Scientist: The target is a transcriptional regulator of the AlpA family from Sphingomonas, and the binder is an antibody Fv. Positions count straight along each chain.

Target sequence: MTQQAEKSRWEGPLPFTPRMLDADLAALYMGVSRRKFLTRVEQHTYPAPTRDGGNTVWDRHVLDRYLDARSGLA

Starting design, heavy and light chains: VH: EVQLVESGGGLVQPGGSLRLSCAASGYTISDYAMNWVRQAPGKGLEWVGWINAAIGESTYAADFKRRFTFSLDTSKSTAYLQMNSLRAEDTAVYYCAKGSLLDDEDDGDGGVWGQGTLVTVSS VL: DIQMTQSPSSLSASVGDRVTITCSASQDIEEVLNWYQQKPGKAPKVLIYFADNLQSGVPSRFSGSGSGTDFTLTISSLQPEDFATYYCQQSISPFSTFGQGTKVEIK

Predicted complex (target, then binder):
Amino acid sequence: MTQQAEKSRWEGPLPFTPRMLDADLAALYMGVSRRKFLTRVEQHTYPAPTRDGGNTVWDRHVLDRYLDARSGLA
Amino acid sequence: EVQLVESGGGLVQPGGSLRLSCAASGYTISDYAMNWVRQAPGKGLEWVGWINAAIGESTYAADFKRRFTFSLDTSKSTAYLQMNSLRAEDTAVYYCAKGSLLDDEDDGDGGVWGQGTLVTVSS
Amino acid sequence: DIQMTQSPSSLSASVGDRVTITCSASQDIEEVLNWYQQKPGKAPKVLIYFADNLQSGVPSRFSGSGSGTDFTLTISSLQPEDFATYYCQQSISPFSTFGQGTKVEIK
């Protein structure tokens, strides 16, 4: 199941990019399917999630720093 | 065909050291995390940790952090587990395992385990 | 650490029975959960990955379901070769964990 916006907590078009992303939004942000995103998390290629209350979420800035380091921009 | 073969197990005295090898074939080991898992006789599976060369990181379960070190030799397609300060409770079969792959374009796979190598820590 | 609790710890079943094993996570792991089969003296073998994906070469009588915290492995009609110990594993956390195992015995 690629690009499943309906699994996001966000039901319609987002007015802004949230700082804390669930798995669907994190995958969309990284430009990959949910399946590929979670596989890369399982492989530890992508950063691990944190918890927010009881929800599994990714900090967008952590994803940014990860990508910056891999591309040599940091 | 993806294959993992562990070696280097044997008998060692408490306080001793041992290095295990995990020879990989059929894929590029720097593209996937390599997991180490152990199983004491008659017990369940215990995760030891992982190493991922693509990001230069390793993580160890707390009980192993100071005593075990992972490394890779990508030119030999081999992962290593260096074990120091061994204790009787470290007696186990040690496995290496490649993680899952789930891809949008191809059928995924759930990864692969080696056959294991026995480490016995005894006086 | 995320704790994985399997139920039951063991069971006895006859050939042809439907067997259900559950695995509960102490916190949300999405679908990043695998099921393994292990026979005595052998390495674990992947049955199901990412909660419900059947590994190639595994018979279709095996199936997985669940997401979040509660997961189920089902064997629709138990065969003699299915008597083994089954484990679940989460890998969403940097600190992966296994369930304690479920031994399925012939009776």

Nothing discussed here has been made or tested: the structures are computed models, and every binding effect is a prediction. First step: would light V32→Y, in CDR-L1, disrupt binding to the target?

Colleague: Yes, the prediction is that binding is badly disrupted. In the starting design, light V32 sits against the target's L38 and E42. With tyrosine the model gives no trustworthy placement, so there are no new contacts to read. My inference is that the small, nonpolar valine suits the space beside L38 and the bulkier, more polar tyrosine doesn't. The starting design stays the working design.

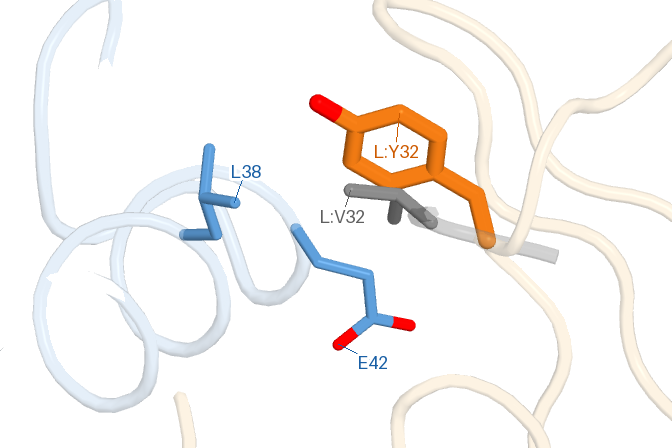
Close-up of light V32→Y, with the old side chain in gray, the new one in orange, and target residues L38 and E42 in blue. The close-ups each come from a single predicted structure, whose polar contacts are dashed; the description keeps to bonds found in a majority of the models.

Scientist: Next, heavy Y32→W in CDR-H1 together with light E31→Q in CDR-L1. How does this double variant bind compared with the working design?

Colleague: More weakly, by prediction. Beforehand, heavy Y32 packs against the target's Q43, while light E31 forms a salt bridge with the target's R34 and rests on L38. Neither new side chain is placed reliably. Glutamine has no charge to offer R34, which may contribute, but the two mutations came together and the blame can't be divided. Neither is kept.

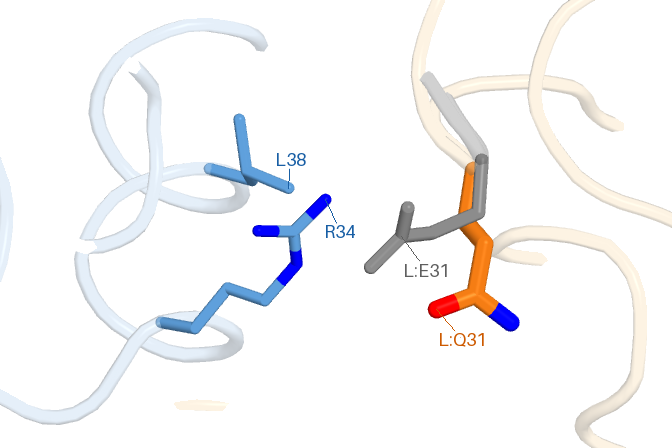
Close-up of light E31→Q, showing target residues R34 and L38.

Scientist: Another pair, both heavy: E57→S in CDR-H2 and L102→D in CDR-H3. Does it reduce the binder's affinity for the target?

Colleague: No, the predicted affinity goes up. Position 57 has no steady contact with the target before or after. At 102, leucine packs on the target's R35 and its backbone hydrogen-bonds to T39; aspartate instead packs on R40 and forms a salt bridge with it. Light F50 and N53 also pick up R35, while the backbone hydrogen bond from heavy S100 to E42 is lost. An acid facing a basic residue is a plausible reason for the gain, though this step doesn't separate the two mutations. Both go into the working design.

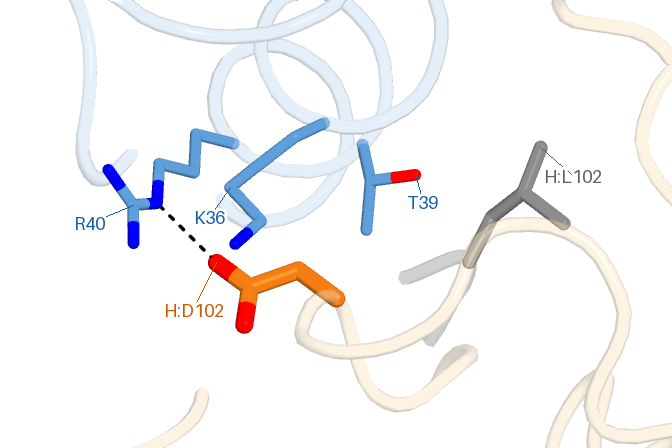
Close-up of heavy L102→D, with the old binder laid onto the new pose and target residues K36, T39 and R40 shown.

Scientist: Back to light 31 with a milder change, E31→D. Does this variant bind the target more tightly than the working design does?

Colleague: No, far less tightly, according to the predictions. Aspartate keeps the salt bridge with the target's R34 but loses the packing on L38. The charge is the same and the side chain is shorter, so I infer that reach matters here as well as charge. E31 stays.

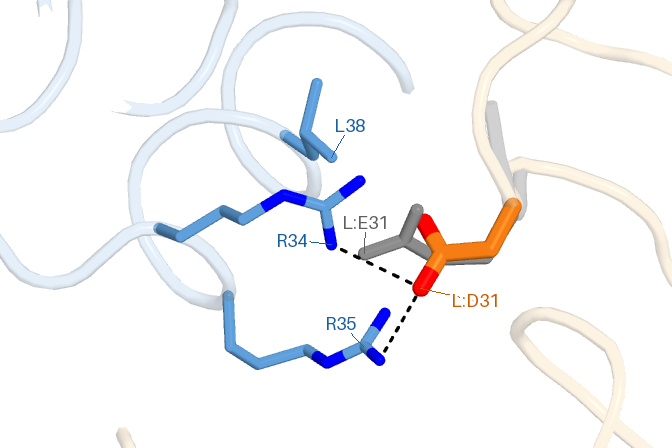
Close-up of light E31→D, showing target residues R34, R35 and L38.

Scientist: And light E31→R, which reverses the charge? Any binding penalty?

Colleague: Yes, a large predicted penalty. The glutamate's salt bridge with R34 and its packing on L38 have no dependable replacement, because the model doesn't settle where the arginine goes. Putting a positive side chain where the target already presents R34 should cause repulsion, which is the likeliest reason. The working design is unchanged.

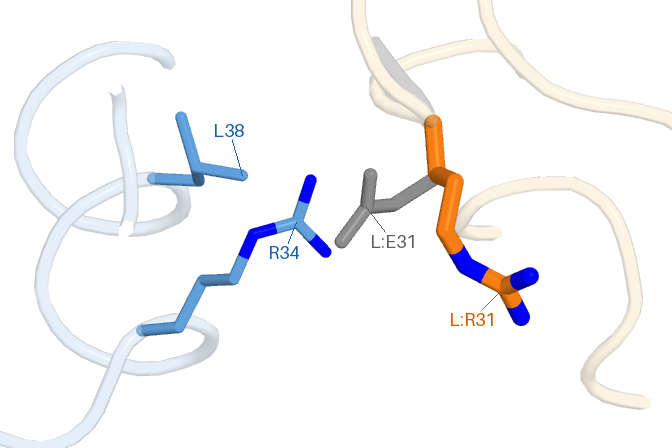
Close-up of light E31→R, showing target residues R34 and L38.

Scientist: One position along, light E30→R, paired with D52→Q in CDR-L2. Is that variant a stronger binder than the working design?

Colleague: No, it is predicted to be much weaker. E30 starts out in a salt bridge with the target's R34 and packed on T56. Arginine moves over to P49, T50 and R51, hydrogen-bonding to the backbone of P49 but sitting close to R51, which carries the same charge. D52 has only a marginal contact with R35, and Q52 has none that lasts. The whole pose shifts, costing heavy Y32 its packing on Q43 and heavy W50 its hydrogen bond to H44. Like charges meeting may be part of the cause, but the mutations aren't separated. Both are dropped.

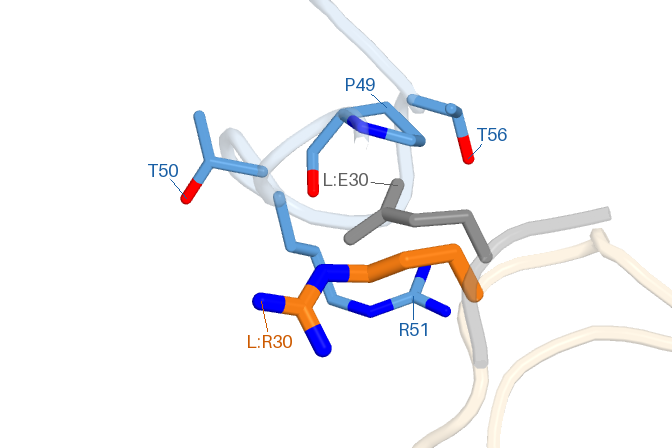
Close-up of light E30→R, with the old binder laid onto the new pose and target residues P49, T50, R51 and T56 shown.

Scientist: Now heavy G99→Y, in CDR-H3. Would it disrupt binding to the target?

Colleague: No, it is predicted to enhance binding. G99 has only a slight contact with the target's Q43, whereas Y99 packs on E42. Light N34 and S91 also gain hydrogen bonds to E42, and heavy N52 loses one to T45. Tyrosine offers a surface that glycine lacks, which may help, though the light-chain changes could matter just as much. Y99 joins S57 and D102 in the working design.

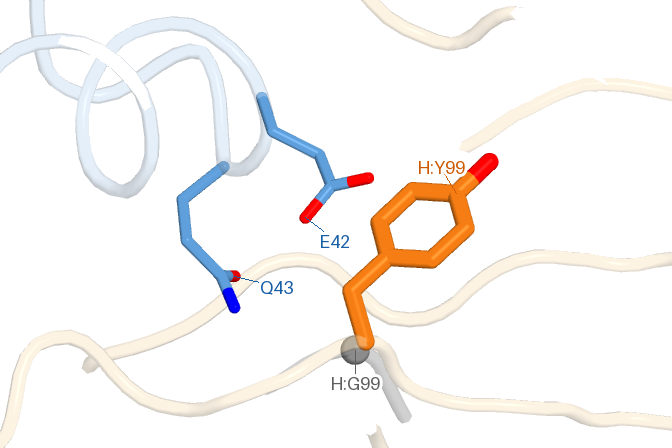
Close-up of heavy G99→Y, showing target residues E42 and Q43.

Scientist: Light 30 again, this time E30→Y. How does it bind compared with the working design?

Colleague: More tightly, by prediction. The glutamate's salt bridge with R34 goes, but E31 still holds that arginine. Y30 packs on the target's A23, T56 and W58 and hydrogen-bonds to the backbone of A23 and T56. Nearby, light Q27 swaps its hydrogen bond to R51 for one to T56, light D28 gains a backbone pairing with G54, and light I92 leaves P49. The inference is that an aromatic side chain with some polarity suits this patch beside W58. Y30 is carried forward.

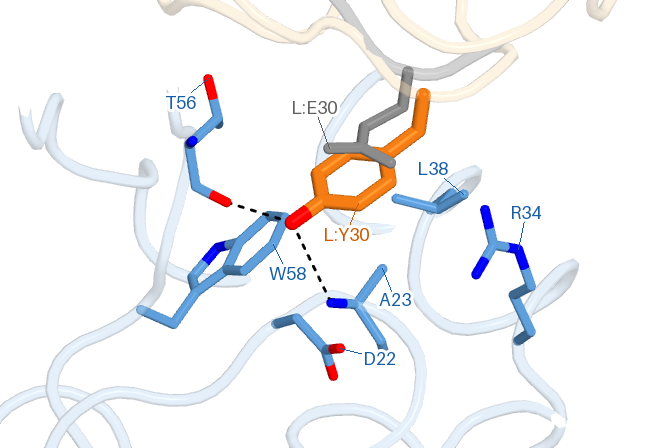
Close-up of light E30→Y, showing target residues D22, A23, R34, L38, T56 and W58.

Scientist: With Y30 in place, does heavy Y99→R reduce the affinity for the target?

Colleague: Yes, the predicted affinity drops. That isn't obvious locally: R99 still packs on E42 and adds a salt bridge to it. Elsewhere, though, heavy Y32 and A33 lose their packing on Q43, and heavy D104 loses its hydrogen bond to S33. Perhaps the new charge pair doesn't repay those losses. Y99 stays.

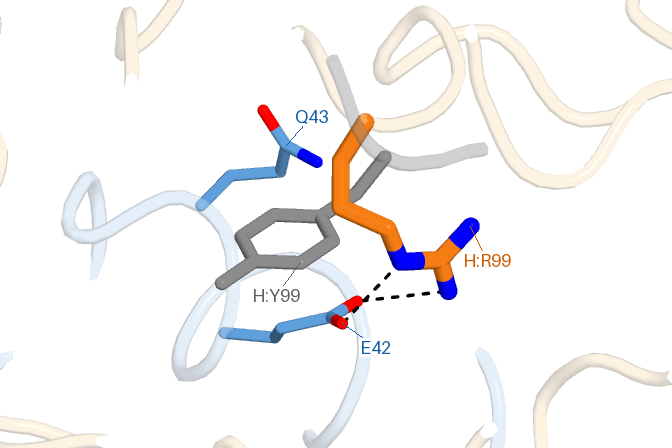
Close-up of heavy Y99→R, showing target residues E42 and Q43.

Scientist: Light I92→G, in CDR-L3: does this variant bind more tightly than the working design?

Colleague: No, less tightly, by prediction. I92 packs on the target's W58, while G92 makes only faint contact with V41 and P49. Light Q27 and D28 also lose their contacts with G54, and Q27 its hydrogen bond to T56. Glycine has no side chain to cover a hydrophobic tryptophan, which probably explains much of the loss. I92 is retained.

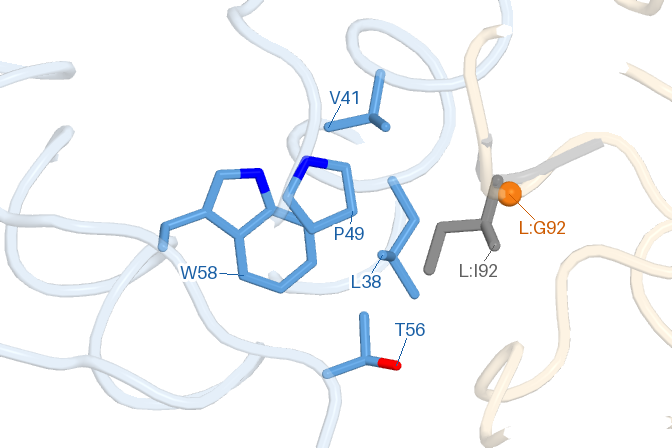
Close-up of light I92→G, showing target residues L38, V41, P49, T56 and W58.

Scientist: Two in CDR-H3 together, heavy Y99→D and D102→Y. Any binding penalty?

Colleague: Yes, a predicted penalty. D99 hardly meets E42, where Y99 had packed. Y102 keeps the packing on T39 and hydrogen-bonds to E42, but gives up D102's salt bridge with R40, which heavy D103 takes over. Heavy Y32 and A33 lose contacts with Q43. An acid at 99 faces the target's own acid, E42, a reasonable suspect, but the pair can't be untangled. The working design keeps Y99 and D102.

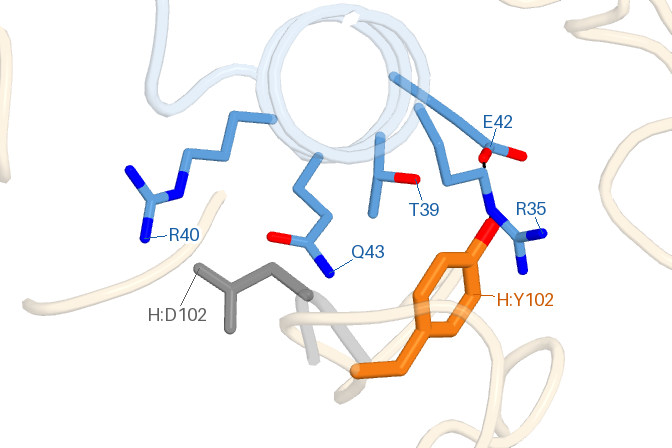
Close-up of heavy D102→Y, showing target residues R35, T39, R40, E42 and Q43.

Scientist: A conservative one, heavy I55→L in CDR-H2. Is it a stronger binder than the working design?

Colleague: No, the two are predicted to be about equivalent. I55 packs on the target's H44 and T45; L55 keeps T45 and exchanges H44 for Y66. The side chains are alike in size and greasiness, so a near tie makes sense. I55 is kept.

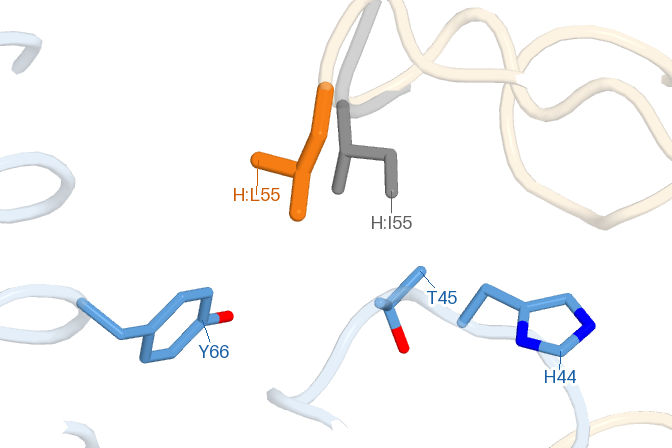
Close-up of heavy I55→L, showing target residues H44, T45 and Y66.

Scientist: What about undoing an earlier gain, heavy Y99→G? Would that disrupt binding?

Colleague: No, predicted binding looks essentially undisturbed. The packing on E42 disappears and G99 only grazes Q43. Meanwhile heavy D103 packs on K36 and T39 and forms a salt bridge with R40, as D102 loses its packing there. Those new contacts may offset the loss. So the tyrosine's earlier advantage doesn't show in this later background. With no gain to adopt, Y99 remains.

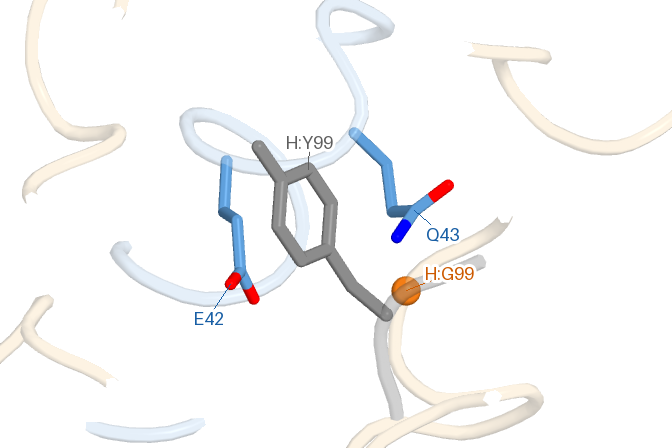
Close-up of heavy Y99→G, showing target residues E42 and Q43.

Scientist: Heavy Y32→V, then, on its own. How does it bind compared with the working design?

Colleague: About as well, by prediction. Valine still packs on Q43, as tyrosine does, and light Q27 gains a hydrogen bond to R51. Apparently this spot doesn't need an aromatic ring. Y32 stays in the working design.

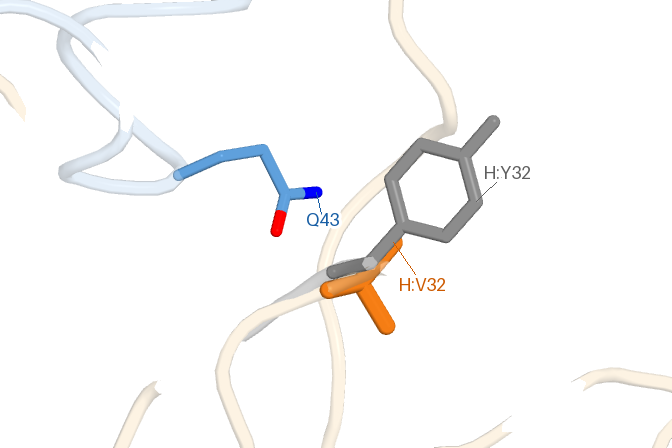
Close-up of heavy Y32→V, showing target residue Q43.

Scientist: Two light-chain mutations: D28→I in CDR-L1 and I92→R in CDR-L3. Do they reduce affinity for the target?

Colleague: Yes, sharply, in the predictions. I28 keeps the backbone hydrogen bond to T56 but not the backbone pairing with G54. R92 trades W58 for P49 and T56, the latter through a hydrogen bond as well. The pose shifts, and light Q27 and heavy D104 lose contacts. Swapping a greasy side chain for a charged one beside W58 is a likely problem, but the share due to each mutation is unknown. Both are rejected.

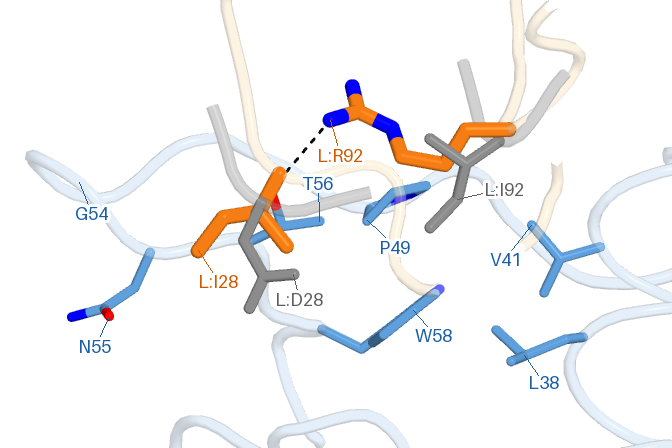
Close-up of light D28→I and I92→R, showing target residues L38, V41, P49, G54, N55, T56 and W58.

Scientist: And light D28→W with Y30→V, both in CDR-L1: does this variant bind more tightly than the working design?

Colleague: No, less tightly, by prediction. W28 keeps the backbone hydrogen bond to T56 but loses the pairing with G54. V30 packs on L38, abandoning A23, T56 and W58. Valine can't make the side-chain hydrogen bonds tyrosine made, which may account for some of the loss, though W28 arrived at the same time. Neither is kept.

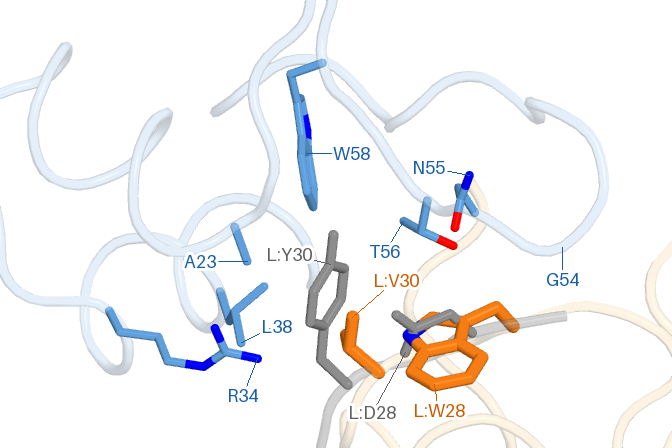
Close-up of light D28→W and Y30→V, showing target residues A23, R34, L38, G54, N55, T56 and W58.

Scientist: So which design comes out on top?

Colleague: The one carrying heavy E57→S, L102→D and G99→Y plus light E30→Y. It is predicted to be far better than the start.

Final design, heavy and light chains: VH: EVQLVESGGGLVQPGGSLRLSCAASGYTISDYAMNWVRQAPGKGLEWVGWINAAIGSSTYAADFKRRFTFSLDTSKSTAYLQMNSLRAEDTAVYYCAKYSLDDDEDDGDGGVWGQGTLVTVSS VL: DIQMTQSPSSLSASVGDRVTITCSASQDIYEVLNWYQQKPGKAPKVLIYFADNLQSGVPSRFSGSGSGTDFTLTISSLQPEDFATYYCQQSISPFSTFGQGTKVEIK

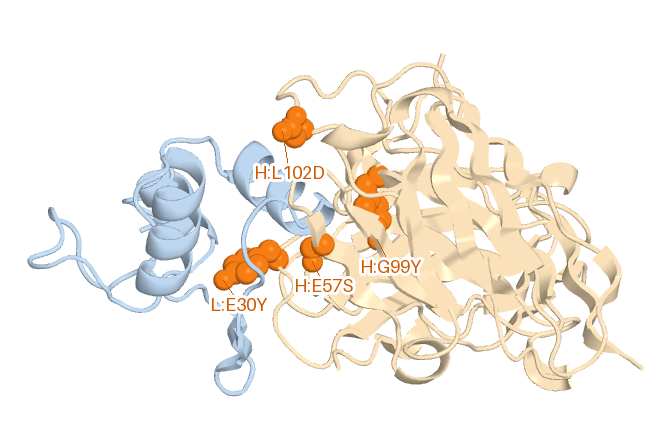
The whole final complex, with the target in pale blue, the binder in pale orange, and the side chains that differ from the start as orange spheres.

Scientist: What does this target want from a binder, then?

Colleague: The predictions favor matching its basic helix with acids. Light 31 should be glutamate: it pairs with R34 and lies on L38, and both aspartate and arginine are much worse there. Aspartate at heavy 102 suits R40, though it was only ever tested alongside other mutations.

Beside L38, light 32 favors a compact valine over tyrosine. Around W58, light 92 wants a hydrophobic side chain: glycine costs binding, and arginine fails in a pair. Light 30 favors tyrosine, which packs and hydrogen-bonds; arginine and valine there both sit in losing pairs.

Some positions are tolerant. Heavy 32 accepts valine and heavy 55 accepts leucine. At heavy 99, tyrosine and glycine end up level, but arginine is worse, and aspartate, tested only in a pair, looks unpromising. Heavy W50 and light F50 make modelled contacts too, but no mutation probes them.

Above all, avoid positive charge near R34 and R51, and don't judge a mutation by its new contact alone: Y99→R gains a salt bridge and is still predicted to bind less well.